# Side-chain replacements in a minibinder against a patatin-like phospholipase

The target was a patatin-like phospholipase family protein from Burkholderiales.

Target sequence: MSSPRLSRRAFTLACASAALAACTSTGTKPTTGAATPTNPTQPREKPIRVGVALGGGAARGFAHVGVLKALEARGIPVEFVAGTSAGSVVGALYASGMNALQINKLALTMDEASISDWATPFRSRGLLQGIALQNFINKTLNNRPIEKMAKPLGIVATDLKSGQPILFQRGNTGLAVRASCSVPSVFEPVRIGDREYVDGGLVSPVPASFARKMGADFVIAVDISSRPDGAATGNPIEMLLQTFTIMGQTIKTYELDKYADVVIRPNLAAMGGSDFNQRNAAILAGEEAVARIMPELQRKLAAARSATAAA

Starting binder sequence: MSSIEVRLVEVDVDEDGRPRLRVYQVRTSDGKFVVNILYFRRDDGDLEILIFINNLETKQLRYYRKRLRR

All structures and binding effects described here, however plausible, were computed rather than measured.

## Step 1: L61→H

Binder L61 packed against target G163, L202 and V203 and shared a backbone hydrogen bond with G163. Its replacement with histidine was predicted to be affinity-reducing, and the starting design remained the parent.

H61 kept the backbone bond, packed against target T158, L202 and V203, and hydrogen-bonded to the L202 backbone. That added bond may not have repaid the cost of placing a polar ring against hydrophobic side chains.

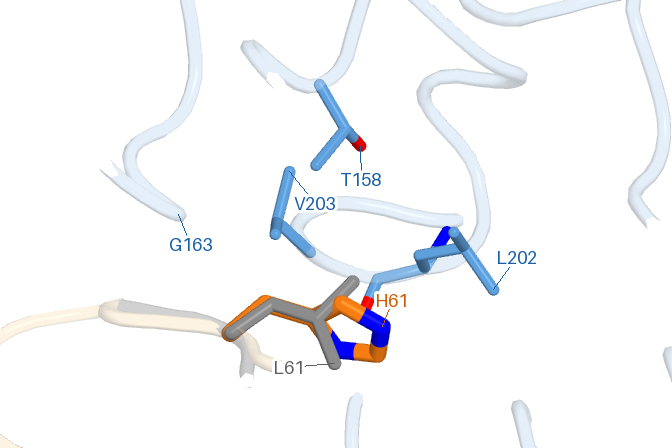
L61→H beside target T158, G163, L202 and V203, with the old side chain gray, the new one orange and target residues blue. Each close-up shows one of several predicted models, with close polar atoms joined by dashes; a bond that most other predictions lack is treated as absent in the text.

## Step 2: F52→R, K59→Q and Q60→N

Binder F52 lay against target P184, L202, F244 and M247. K59 touched target P165, hydrogen-bonded to S209 and formed a salt bridge with E255, while Q60 bonded to the S162 backbone and touched G163 and Q164. The model suggested that these replacements left affinity far lower, and they were dropped.

No reliable pose emerged. Burying arginine in a hydrophobic patch was a plausible cause, although losing the lysine's charge or shortening Q60 could also have contributed.

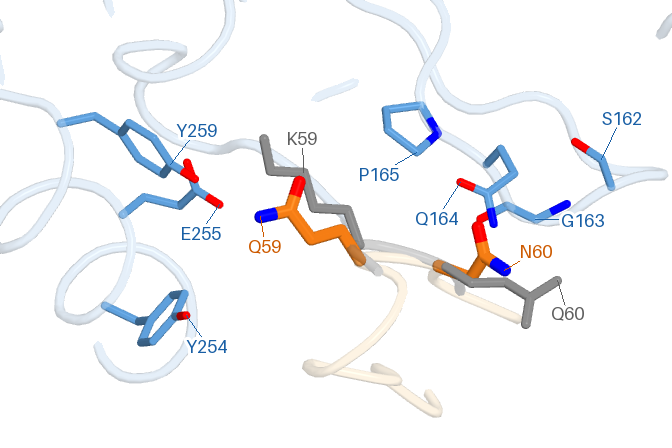
K59→Q and Q60→N overlaid on the parent's pose, near target S162, G163, Q164, P165 and E255.

## Step 3: R27→H and L50→H

Binder R27 hydrogen-bonded to target T250, and L50 only grazed target S185. By prediction, the pair probably improved binding greatly, and the variant became the parent.

H27 packed against target T250, and H50 hydrogen-bonded to S185. Elsewhere, binder R42 gained a bond to the target G126 backbone and L21 reached target L240. Giving the serine hydroxyl a polar partner may have helped, but neither replacement was tested alone.

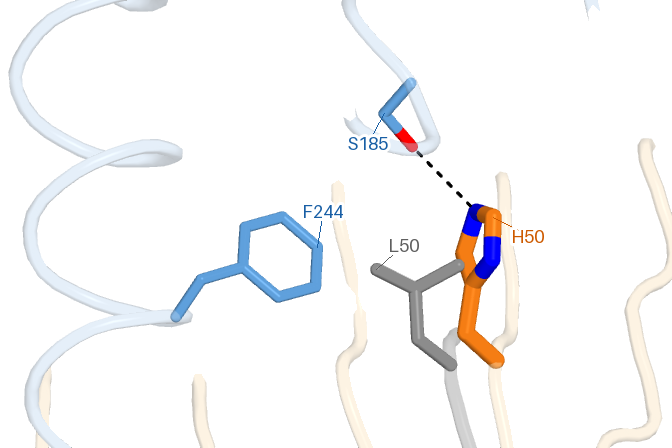
L50→H beside target S185 and F244.

## Step 4: Q25→N

Binder Q25 made only marginal contact with target I246. Given asparagine there, the model expected greatly diminished binding, so the parent was kept.

N25 was just as peripheral, and its own contacts did not explain the result. Binder E10 lost its hold on target T243 and I246, while binder residues 42–44 gained contacts with the target's F122–S124 loop. The effect may therefore have been indirect.

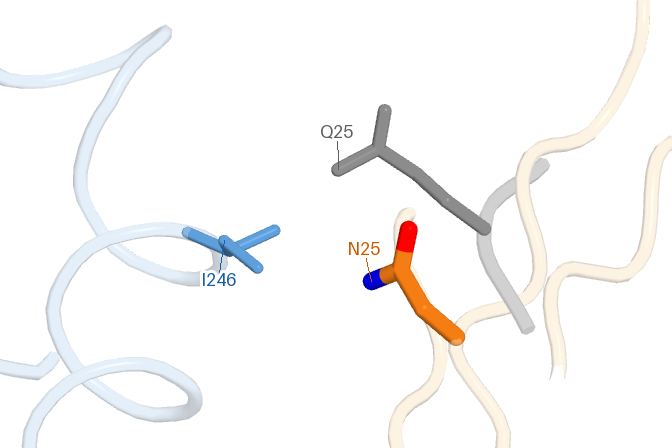
Q25→N beside target I246.

## Step 5: D12→S, D43→A and E57→D

Binder D12 packed against target M239, D43 brushed target S124 and R125, and E57 brushed target Y254. The predicted direction of binding was sharply downward, and the replacements were discarded.

S12 still touched target M239, A43 packed against F122, and D57 had no stable partner. Binder E48 lost its bond to target S185, and binder Q60 its packing on target Q164. These secondary losses may have mattered, but could not be traced to one replacement.

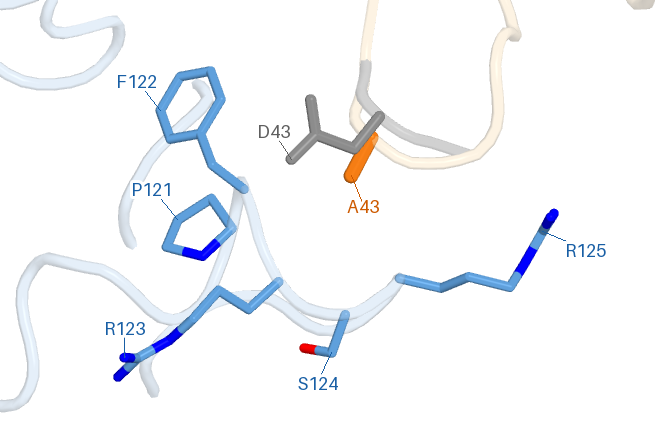
D43→A beside target F122, R123, S124 and R125.

## Step 6: N36→A, D44→A and K59→R

Binder N36 rested on target M247, D44 lightly touched target R125, and K59 contacted target P165 and paired with E255. The variant was expected to bind much more weakly than the parent and was not retained.

A36 stayed on target M247, and A44 had no lasting contact. R59 kept the salt bridge but packed against target I251 and Y254 instead of P165. The pose shifted and binder E10 left target T243, suggesting that preserving the charge pair was not enough to preserve the fit.

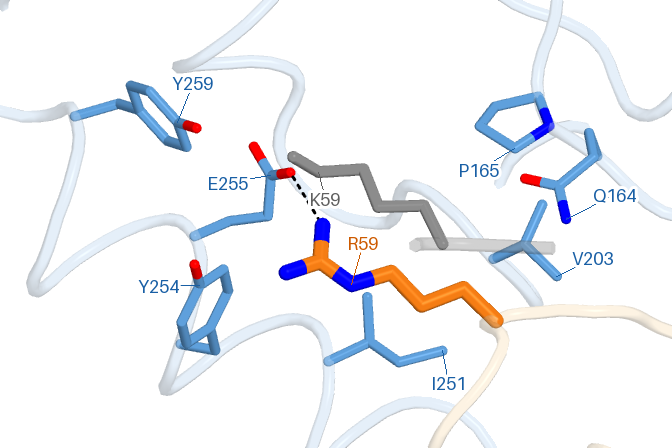
K59→R beside target P165, I251, Y254 and E255.

## Step 7: E10→L, L38→V and E48→W

Binder E10 packed against target M239, T243 and I246 and hydrogen-bonded to T243. L38 skirted target S185, L240 and T243, and E48 bonded to S185. The set was predicted to be affinity-reducing, and the parent stood.

L10 kept the packing and added target Q242, V38 packed against T243, and W48 found no consistent partner. The extra packing apparently did not offset the lost hydrogen bonds to the target's hydroxyl groups.

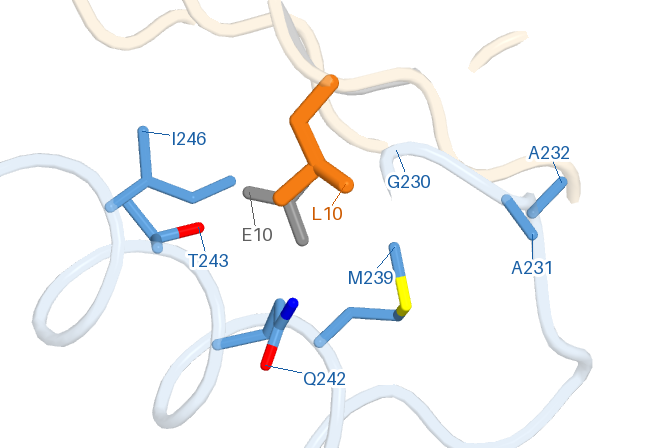
E10→L beside target M239, Q242, T243 and I246.

## Step 8: D12→F, R20→V and F52→M

Binder D12 touched target M239, R20 touched target P236, and F52 packed against target L202, F244 and M247. The model suggested that the replacements left affinity higher than before, and all three were carried forward.

F12 spread across target A232, M239, Q242, T243 and I246, and V20 packed against M239. M52 kept target F244 and M247 but lost L202. Binder E10 gained a salt bridge with target R227 and lost its bond to T243. Exchanging charged residues for hydrophobic ones around the target's M239 was a likely source of the gain.

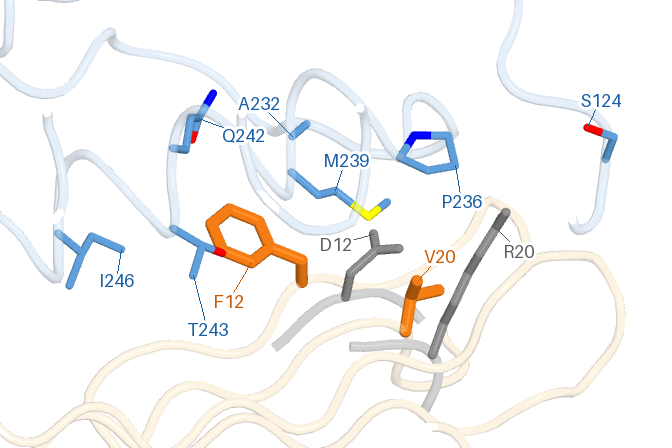
D12→F and R20→V beside target A232, P236, M239, Q242, T243 and I246.

## Step 9: H27→M, L56→F and E57→I

Binder H27 lay on target T250, L56 packed against target T250, I251 and Y254, and E57 grazed Y254. In the prediction, the replacements probably impaired binding severely, and none was kept.

The model could not place the variant with confidence. A rigid ring at position 56 may have crowded the target helix, though the other replacements could equally have been responsible.

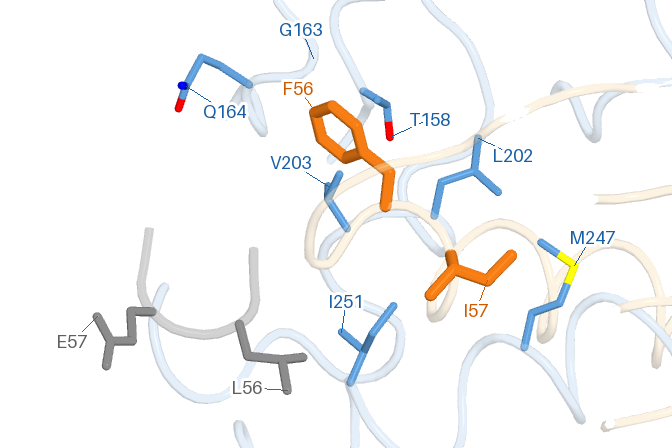
L56→F and E57→I overlaid on the parent's pose, with target L202, V203, M247 and I251.

## Step 10: E48→P and E57→S

Binder E48 hydrogen-bonded to target S185, while E57 had only a glancing contact with target Y254. Given these replacements, the model expected much diminished binding, and the parent was unchanged.

No dependable pose was obtained. Proline cannot make the glutamate's bond and lacks the backbone NH used in strand pairing, so it may have disrupted the binder's sheet. The contribution of S57 was not separated.

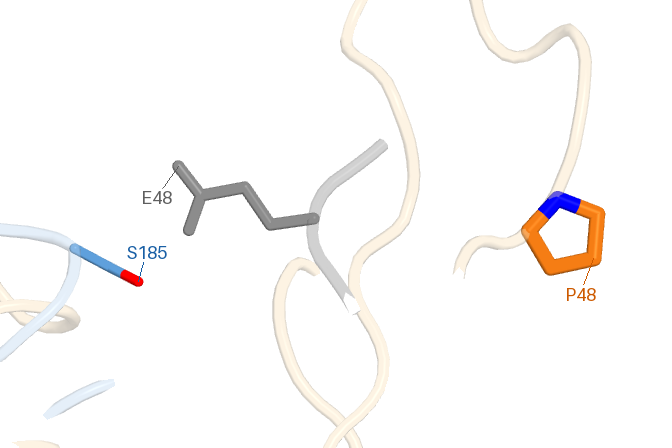
E48→P overlaid on the parent's pose, beside target S185.

## Step 11: D43→F, L56→Y and R69→L

Binder D43 brushed target F122, L56 sat against target T250, I251 and Y254, and R69 had no persistent contact. Predicted binding moved steeply downward, and the variant was set aside.

Its placement was too uncertain to assign contacts. As in step 9, an aromatic residue at position 56 accompanied the loss, which was consistent with a size limit there without establishing one.

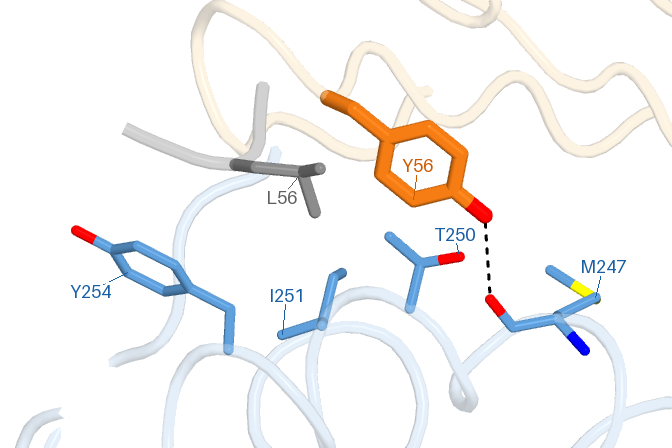
L56→Y beside target M247, T250, I251 and Y254.

## Step 12: R18→N, Q25→R and H50→Y

Binder R18 had no stable target contact, Q25 grazed target I246 and M247, and H50 hydrogen-bonded to target S185. The variant was expected to show far weaker binding than the parent, which was retained.

N18 remained unengaged and R25 peripheral, while Y50 packed against target P184 without the S185 bond. The pose shifted, and binder E10 lost its salt bridge with target R227. Tyrosine may have been too long for the site, although step 4 had shown that position 25 was also sensitive.

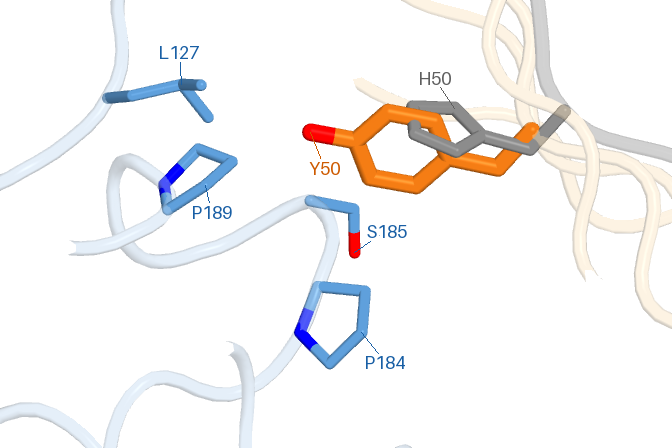
H50→Y with the parent overlaid on the variant's pose, near target L127, P184, S185 and P189.

## Step 13: M52→F

Binder M52 packed against target F244 and M247. Restoring phenylalanine was predicted to be affinity-enhancing, and this variant became the parent.

F52 regained target L202, although binder F12 lost contact with target T243 and I246. The broad ring probably filled this hydrophobic patch better than flexible methionine. This also implied that the gain in step 8 came from D12→F, R20→V or both.

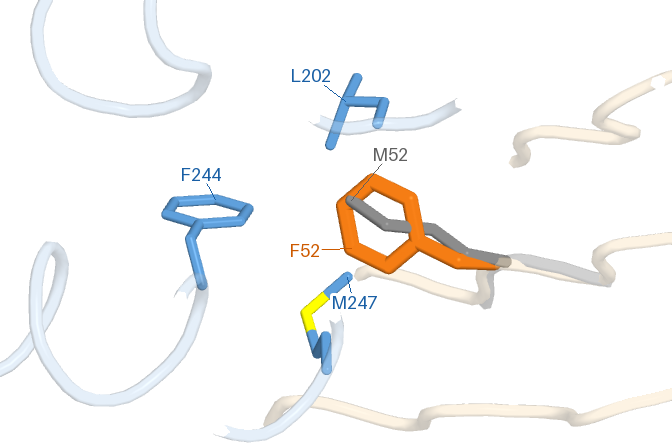
M52→F beside target L202, F244 and M247.

## Step 14: F12→E and N54→G

Binder F12 packed against target A232, M239 and Q242. N54 hydrogen-bonded to the target L202 backbone and touched I251. The model suggested that the replacements left affinity far lower, and they were not adopted.

The binder took a different pose, with E12 lacking a steady partner and G54 only skimming target F244 and M247. Removing a hydrophobic anchor and a polar one together probably destabilized the earlier arrangement.

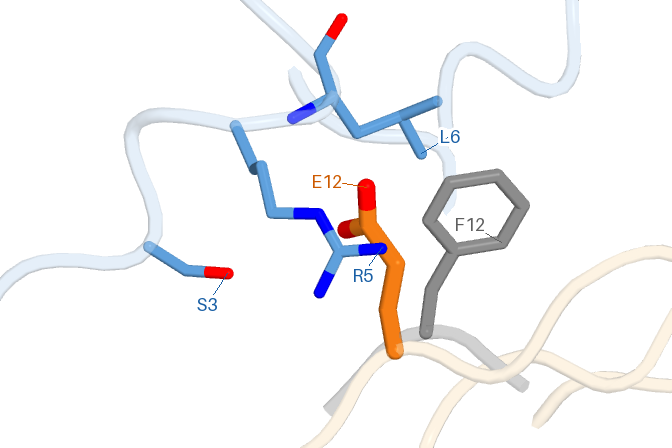
F12→E with the parent overlaid on the variant's pose, near target S3, R5 and L6.

## The resulting design

The best design came from step 13 and carried D12→F, R20→V, R27→H and L50→H. Its interface was modelled with confidence, and its predicted binding was far better than that of the starting design.

Final binder sequence: MSSIEVRLVEVFVDEDGRPVLRVYQVHTSDGKFVVNILYFRRDDGDLEIHIFINNLETKQLRYYRKRLRR

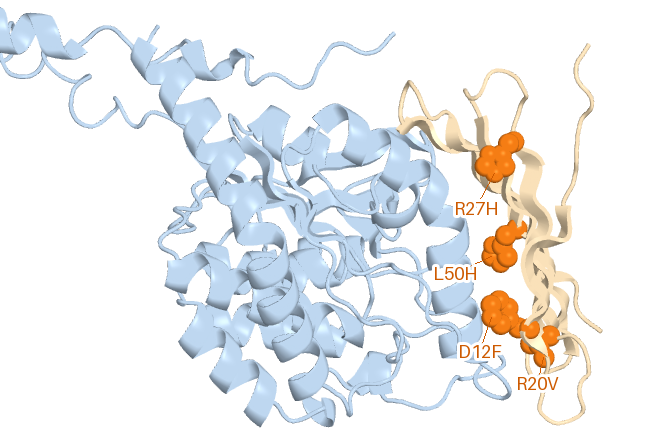
The final complex, with the target pale blue, the binder pale orange and side chains that differ from the start as orange spheres.

## What the predictions favored

The predictions favored hydrophobic binder residues over the target's nonpolar surface. Single replacements supported phenylalanine at position 52, against target L202, F244 and M247, and leucine at 61, against target L202 and V203. Binder F12 and V20 around target M239 were supported as a pair.

Polar target groups were best served by matching partners: binder E48 and H50 at target S185, binder N54 at the target L202 backbone, and binder E10 at target R227. Binder H27 on target T250 and K59 near target P165 also belonged to the best design. The evidence for all of these came from combined replacements.

The changes to avoid were histidine at binder position 61, methionine in place of F52 and shortening of Q25. Less certainly, the predictions also disfavored a charge at 52 or 12, aromatic residues at 56, proline or tryptophan at 48, tyrosine at 50 and glycine at 54.